The target is a DUF2867 domain-containing protein from Actinomycetota.

Target sequence: MAHVDYEDYHLVDVPKASDRTAEAWARAVLEDAPESLRRSLRSGWRSLGIRLGPVAGAGVLGWPVRRSDPDVVLLGATSRLGMQGELLIERRPQHLLFATLLQFDSPLARAVWAPIARPHVRVVRHVLEQARARWE

Starting minibinder sequence: LDIDELDTDGLSDSEIKKIAKELVKEFKEALRPYIDDDDDLLDSPAISTIARHKGGGEDEFFSYNNN

Predicted complex (target, then binder):
């Protein structure tokens, strides 16, 4: 990704954040979600043309893993709409940072994302709070 | 609309608007329970959010839990 055109960041209270790697936390957020939520997420990503791998593959809920260190995992995919997307999960001592980063390479992608940005933030907050409920 | 057969080259402004409207509708329908939910999960103080559009003009911010 050469530059960032859209970004959102969610800082999540997780007292035991050090107990897992960033990749393990990403799987706990996305892959441990209820089946209905996982299907809805993949359907939403498909509507944006995101090129995902299979659910049971090496990625995280189909997102290719671009980098995986203990403190940071970077997931990345391109979209048929002409955008690049990254999901970044960073573990901190008592928090997780969950970020969505986009680069727009076409006017179609910009037009689609503009009305989606606020709904997308609500979806991510819902996913993260459901995940937190499972950890407590 | 079949996203897998979509040709994004040479789209007019009118075609962009039509296609974008349809895709936004599909996205919102796929995720409707998690967008329009009245659940207190969206207002959780344990999750702080900021977002930023870096567009050709002014940056746009919005955030949740601005305590």
């Amino acid at each position: 990704m050469a530059h960032v055109d859209y970004e959102d960041y969610h800082l999540v209270d997780v007292p035991k954040a050090s107990d897992r790697t960033a990749e393990a936390w990403a799987r706990a957020v996305l892959e441990d979600a209820p089946e209905s939520l996982r299907r809805s997420l993949r359907s939403g990503w498909r509507s944006l043309g995101i090129r995902l791998g299979p659910v049971a593959g090496a990625g995280v809920l189909g997102w290719p893993v671009r980098r995986s260190d203990p403190d940071v995992v970077l997931l990345g995919a391109t979209s048929r709409l002409g955008m690049q997307g990254e999901l970044l999960i960073e573990r901190r001592p008592q928090h997780l940072l969950f970020a969505t980063l986009l680069q727009f390479d076409s006017p179609l992608a910009r037009a689609v994302w503009a009305p989606i940005a606020r709904p997308h933030v609500r979806v991510v907050r819902h996913v993260l709070e459901q995940a937190r409920a499972r950890w407590e | 609309l079949d996203i897998d057969e979509l040709d994004t080259d040479g789209l007019s402004d009118s075609e962009i608007k039509k296609i974008a409207k349809e895709l936004v509708k599909e996205f919102k329908e796929a995720l409707r329970p998690y967008i329009d939910d009245d659940d207190d999960l969206l207002d959780s103080p344990a999750i702080s959010t900021i977002a930023r559009h870096k567009g050709g003009g002014e940056d746009e911010f919005f955030s949740y839990n601005n305590n």

Every structure and binding outcome here is a computational prediction, and none comes from an experiment.

As for I16V/A46N, the binder ends up with about the same predicted affinity. In the binder's helix, the shorter V16 still touches the target's L108 but no longer reaches P107. In a binder loop, N46 keeps alanine's backbone hydrogen bonding to the target's D13 and its contact with R132. Main-chain bonds need no particular side chain, which may explain the tolerance. The starting design remains the current lead.

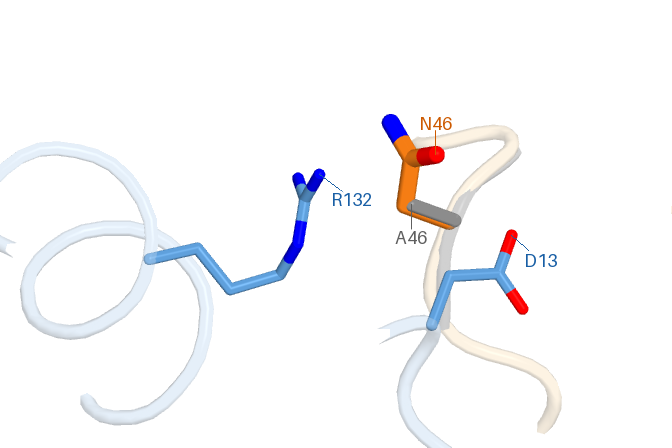
A46N beside the target's D13 and R132, with the old side chain gray, the new one orange and target residues blue. In every panel, a dashed line is a polar contact in that particular model; a bond that most other predictions lack is treated as absent in the text.

Let's talk about I16V/L42F. It leaves predicted binding essentially unchanged. V16 again gives up the target's P107. The binder's loop residue L42 lies against the target's R122 and makes a backbone hydrogen bond to R125, whereas F42 finds no lasting contact. The salt bridge from binder E60 to target R118 also goes. These contacts seem dispensable, but nothing is gained and neither swap is kept.

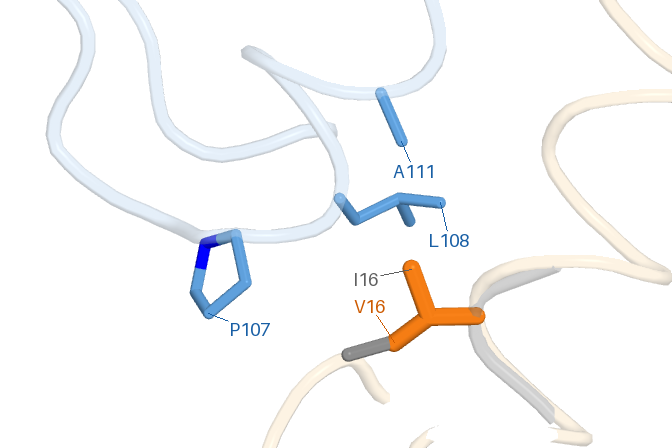
I16V with the target's P107, L108 and A111.

Computed for F27W/L41I: tighter binding to the target. From the binder's helix, F27 rests on the target's G44, L48 and I116. The larger tryptophan keeps these and extends to P119, H120 and V123, plausibly filling more of a largely nonpolar space between target helices. In the binder's loop, L41 touches only the target's E129, while I41 also meets R122, R125 and H126 and makes a backbone hydrogen bond to R125.

Amid smaller gains and losses elsewhere, binder D39 forms a salt bridge with target R122. Either swap could account for the improvement, and both pass into the current lead.

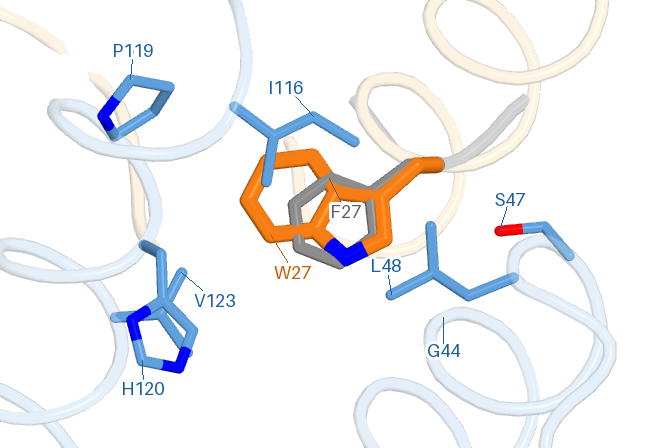
F27W among the target's G44, S47, L48, I116, P119, H120 and V123.

As for E26H, the modelled binder holds on about as well as before. Glutamate and histidine at this helix position both merely graze the target's S47. With so little contact, losing the negative charge probably matters little, and E26 stays.

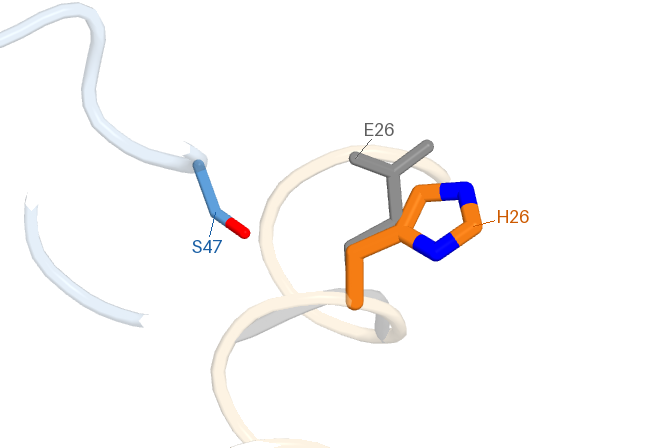
E26H near the target's S47.

Let's talk about L23V. It makes no appreciable difference to predicted binding. Valine is shorter than leucine, yet from the binder's helix it still reaches the target's L81 and V112. Either aliphatic side chain appears to serve this hydrophobic patch, and the current lead keeps L23.

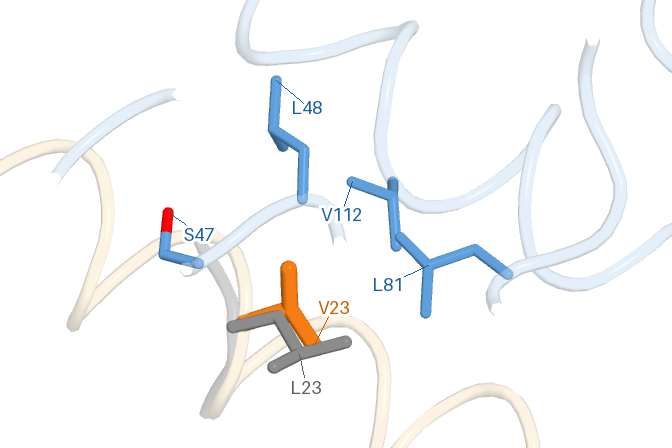
L23V with the target's S47, L48, L81 and V112.

Computed for F62W: stronger binding. In the binder's second strand, F62 leans on the target's R118 and V121. Tryptophan retains both and adds Y6 and A117, so its broad ring spans a target strand and a target helix. Binder R52 also gains a hydrogen bond to the backbone of target V4 and a salt bridge with E7, while binder T49 and Y64 give up minor contacts. Fuller coverage of the surface between strand and helix is a likely reason for the gain. W62 joins the current lead.

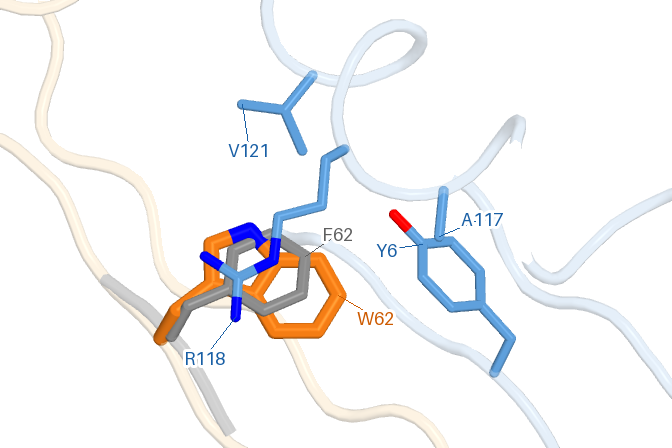
F62W against the target's Y6, A117, R118 and V121.

As for S48R/Y64E, the binder ends up with weaker predicted binding. In its first strand, R48 preserves serine's backbone pairing with the target's L11. In its second, E64 keeps tyrosine's contact with target V121 and adds R125, but puts a charge where an aromatic ring was. Binder R52 loses its bond to target V4, and binder H53 leaves target A114. This candidate alone cannot tell us which swap is costly, and both are dropped.

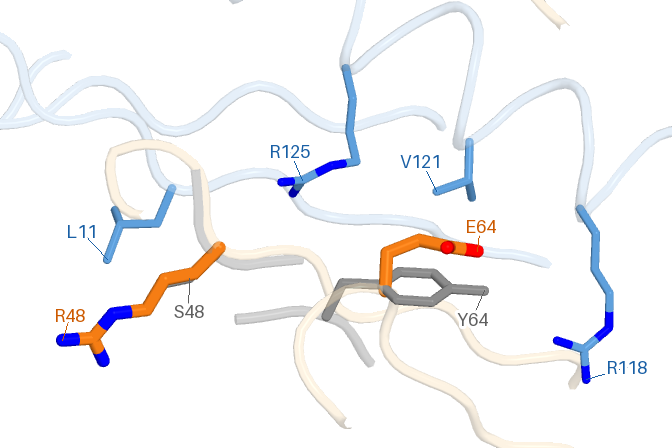
S48R/Y64E with the target's L11, R118, V121 and R125.

Let's talk about H53I. It has little effect on computed binding. In the binder's first strand, histidine touches the target's Y6, W113 and A114. Isoleucine keeps Y6 and trades the others for F104, apparently exchanging one set of nonpolar contacts for a comparable one. H53 is retained.

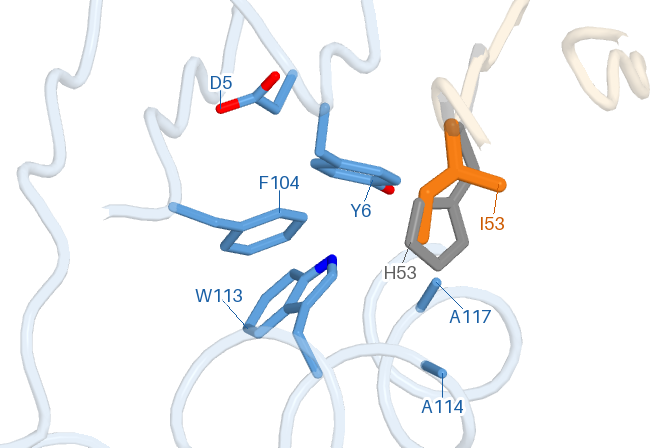
H53I among the target's D5, Y6, F104, W113, A114 and A117.

Computed for Y64E alone: weaker binding, so this swap could explain the earlier pair's decline. Glutamate still meets the target's V121 and adds contact and a backbone hydrogen bond with R125, while binder R52 again loses its bond to target V4. Additional contacts need not mean a better interface. Tyrosine's ring probably suits the nonpolar V121 better than a carboxylate, which is costly to take out of water. Y64 stays.

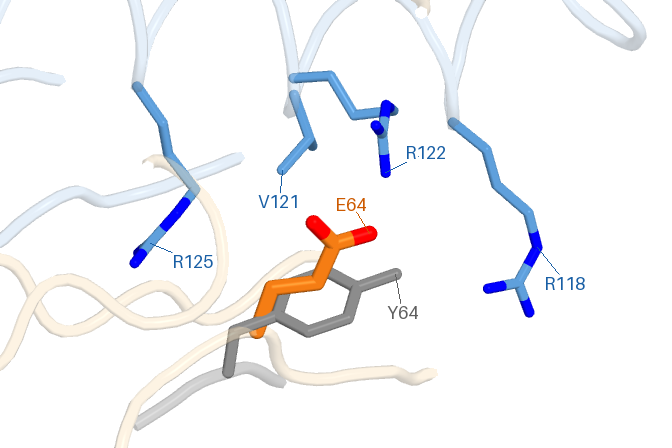
Y64E with the target's R118, V121, R122 and R125.

As for A51K, the binder is predicted to bind far more weakly. A51 sits against the target's D8, within the binder strand that pairs with the target's sheet. Lysine might seem a natural partner for aspartate, but it contacts target Y6 instead. Hydrogen bonds from binder I41 to target R125 and from binder R52 to target V4 disappear, as does the D39 salt bridge to target R122. Such scattered losses suggest that the long, charged side chain disturbs how the binder sits. The swap is discarded.

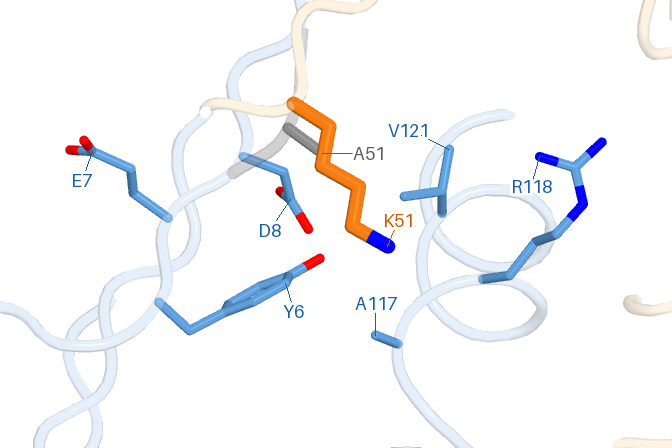
A51K among the target's Y6, E7, D8, A117, R118 and V121.

Let's talk about S48R by itself. It leaves predicted affinity about where it was. Arginine maintains the backbone pairing with the target's L11, lies along that residue and adds a hydrogen bond to target H95, with no evident benefit. This points further to Y64E as the costly half of their pair. The current lead keeps S48.

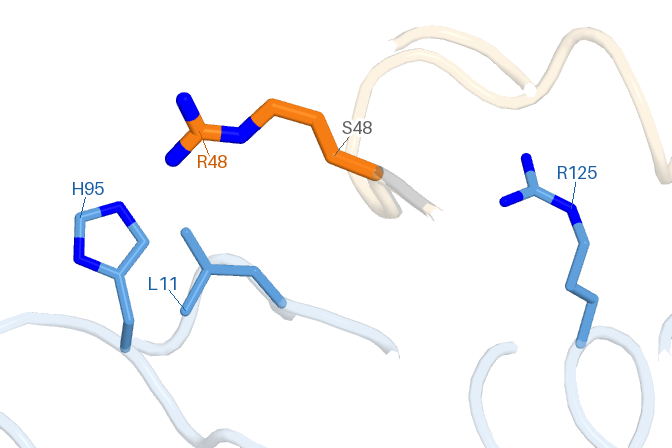
S48R with the target's L11, H95 and R125.

Computed for I16T/A46D: much the same binding. Like valine, T16 touches the target's L108 and loses P107. D46 keeps the backbone bonding to target D13 and forms a salt bridge with R132, but it also brings its negative charge close to the target's D13 and E129. Attraction and repulsion may roughly cancel. Neither swap is adopted.

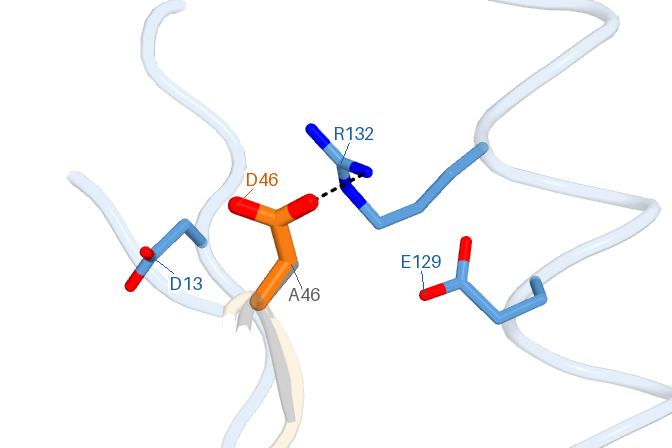
A46D among the target's D13, E129 and R132.

As for N65W, the binder ends up with lower predicted affinity. Near the binder's C-terminus, N65 only brushes the target's R125, and tryptophan makes no persistent contact at all. Binder I3 loses target L81 and binder R52 loses its bond to target V4, though the local contacts do not explain why. A large ring is evidently no help by itself, and N65 stays.

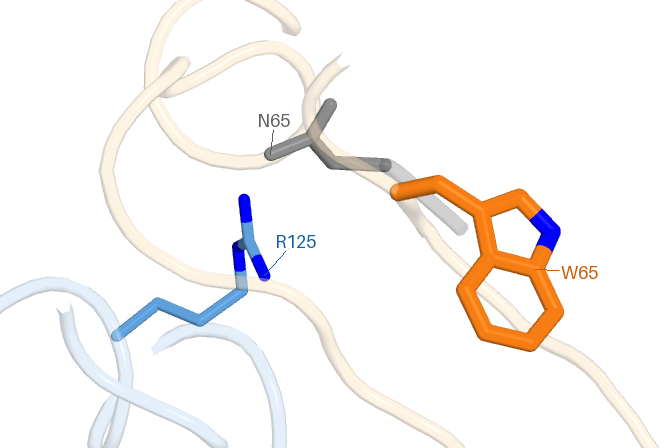
N65W near the target's R125.

Let's talk about I19M/A51F. It sharply reduces predicted binding. In the binder's helix, methionine touches the target's L108 just as isoleucine does. F51 keeps target D8 and spreads onto Y6, R118 and V121, all partners of the binder's W62, which now loses Y6 and A117. The rings seem to compete for the same space. That makes A51F the likelier cause, although I19M is not tested separately. Neither is kept.

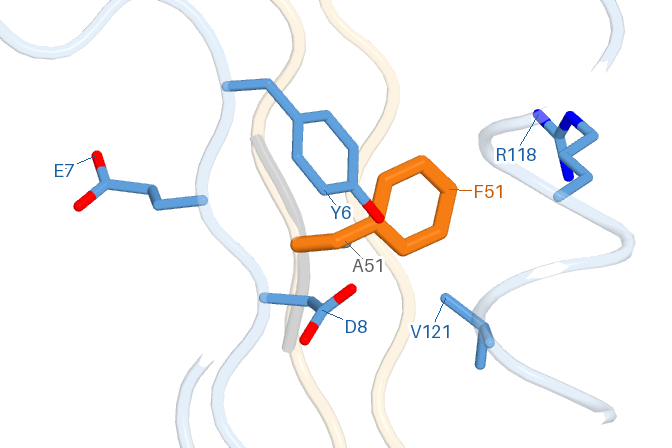
A51F among the target's Y6, E7, D8, R118 and V121.

Computed for D39Y: essentially unaltered binding. The binder's loop aspartate has a salt bridge with the target's R122 and a hydrogen bond to H126, and tyrosine replaces them with nothing stable. Polar contacts often earn little when water can substitute for them, which may be the case here. D39 remains.

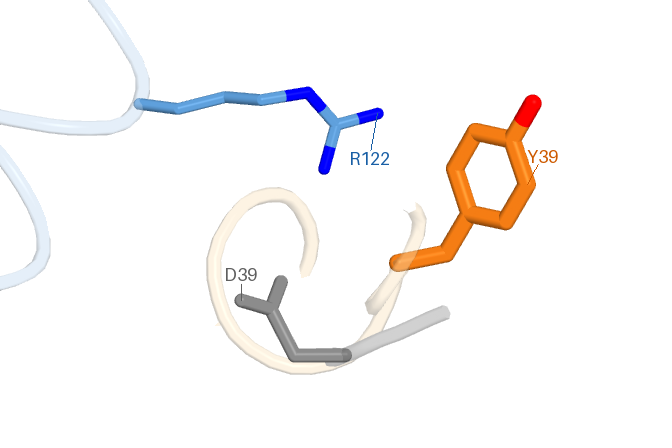
D39Y near the target's R122, with the old binder laid onto the new pose.

As for D4Q/S44E, the binder's expected affinity hardly moves. Near its N-terminus, Q4 rests against the target's R80 where D4 makes a backbone hydrogen bond. In the loop before its first strand, E44 keeps the backbone bond to target R125 and gains a salt bridge with R132. However, serine's hydrogen bond to target E129 gives way to a close approach of like charges, which may offset the gain. The current lead is unchanged.

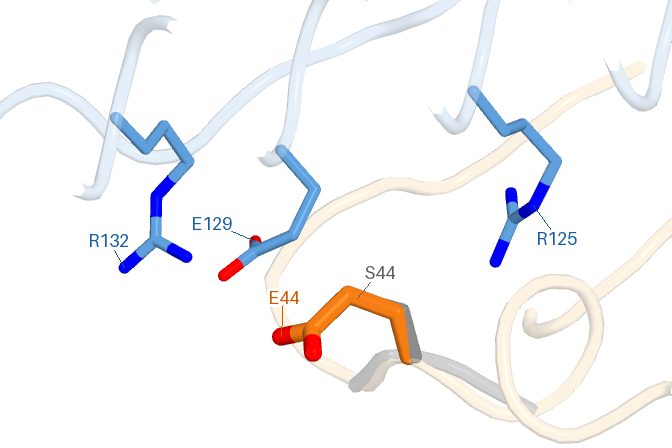
S44E with the target's R125, E129 and R132.

Let's talk about I3V/I47F. It weakens modelled binding. V3 keeps the target's G49 and L81 but loses a backbone hydrogen bond to R80. At the start of the binder's first strand, F47 retains isoleucine's contacts with target V12, R125, L128 and E129 and adds R132, while binder S44 loses its hold on E129. The ring may crowd this junction of target strand and helix, but either swap could be responsible. Both are set aside.

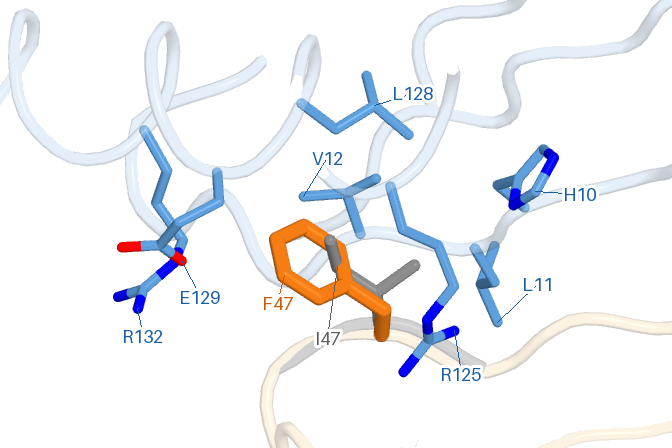
I47F among the target's H10, L11, V12, R125, L128, E129 and R132.

Computed for L31M/A51N: much weaker binding. In the binder's helix, M31 keeps leucine's contacts with the target's S40, L41 and V123, and N51 still touches target D8. Yet binder I41 comes away from target R125, and binder D4 loses its bond to target R80. The contacts at the swapped positions do not explain the drop, and M31 cannot be cleared. Still, every candidate that enlarges A51, whether with a charged, aromatic or polar group, fares far worse, suggesting a shortage of room. Neither swap is carried forward.

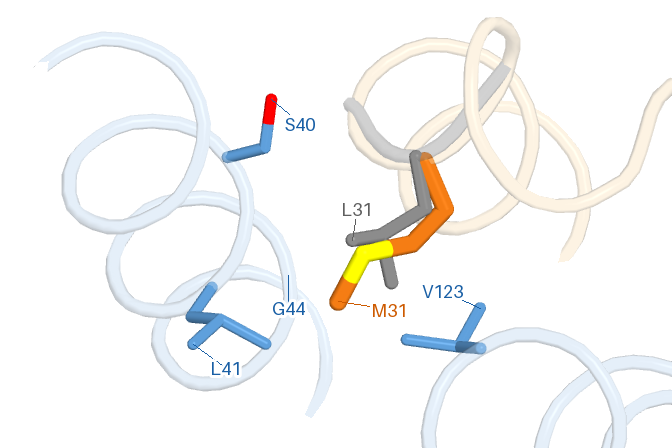
L31M with the target's S40, L41, G44 and V123.

As for P45T/K54R, the binder ends up with much the same predicted affinity. Both positions lie in binder loops. Threonine, like proline, scarcely reaches the target's D13. R54 reproduces lysine's contact and backbone pairing with target D5 and its backbone bond to R110, as might be expected when the charge is conserved and the bonds involve the main chain. The current lead stands.

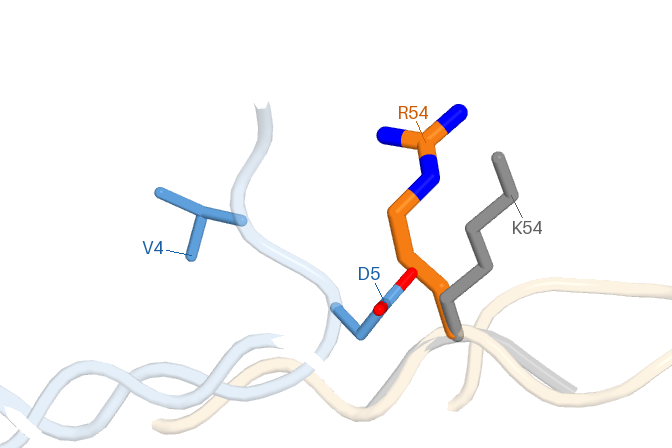
K54R beside the target's V4 and D5.

The best design overall carries F27W/L41I/F62W. It is predicted to bind far better than the starting design, and its interface is modelled with confidence.

Final minibinder sequence: LDIDELDTDGLSDSEIKKIAKELVKEWKEALRPYIDDDDDILDSPAISTIARHKGGGEDEFWSYNNN

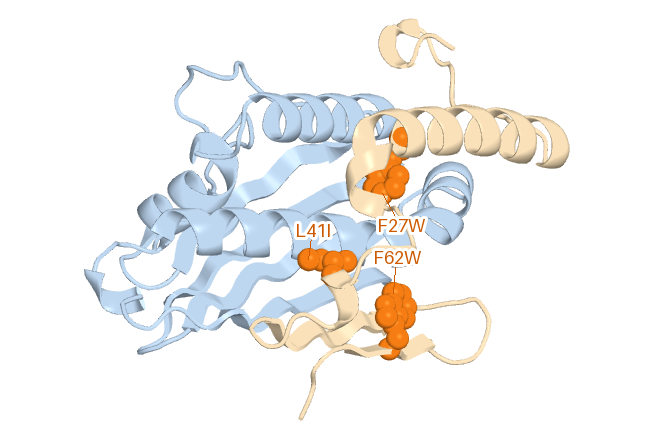
The whole final complex, with the target pale blue, the binder pale orange and the side chains that differ from the start as orange spheres.

The predictions favor a binder that lays a hydrophobic helix against the target's helices and pairs a strand with the edge of its sheet. On the binder's helix, I16, I19, A20, L23, V24, W27, L31 and Y34 provide the contact face, with smaller side chains tolerated at 16 and 23. Tryptophan at 27 reaches toward the target's P119, H120 and V123, and isoleucine at 41 lies along its R122 to E129 stretch, though these two swaps are favored only as a pair.

Binder residues 46 to 54 pair by backbone hydrogen bonds with the target's D13, L11, Y9, E7 and D5. Here the predictions favor keeping alanine at 51 and, less certainly, isoleucine at 47, while 46, 48, 53 and 54 accept substitution. In the binder's second strand they favor aromatics: tryptophan at 62, the clearest single gain, covering the target's Y6, A117, R118 and V121, and tyrosine at 64 against V121.

They argue against a larger side chain at binder position 51, glutamate at 64 and tryptophan at 65. New salt bridges to the target's R132 bring no predicted gain, perhaps because acidic residues lie beside it. The modelled improvements instead accompany hydrophobic side chains that cover more of the target where there is room for them.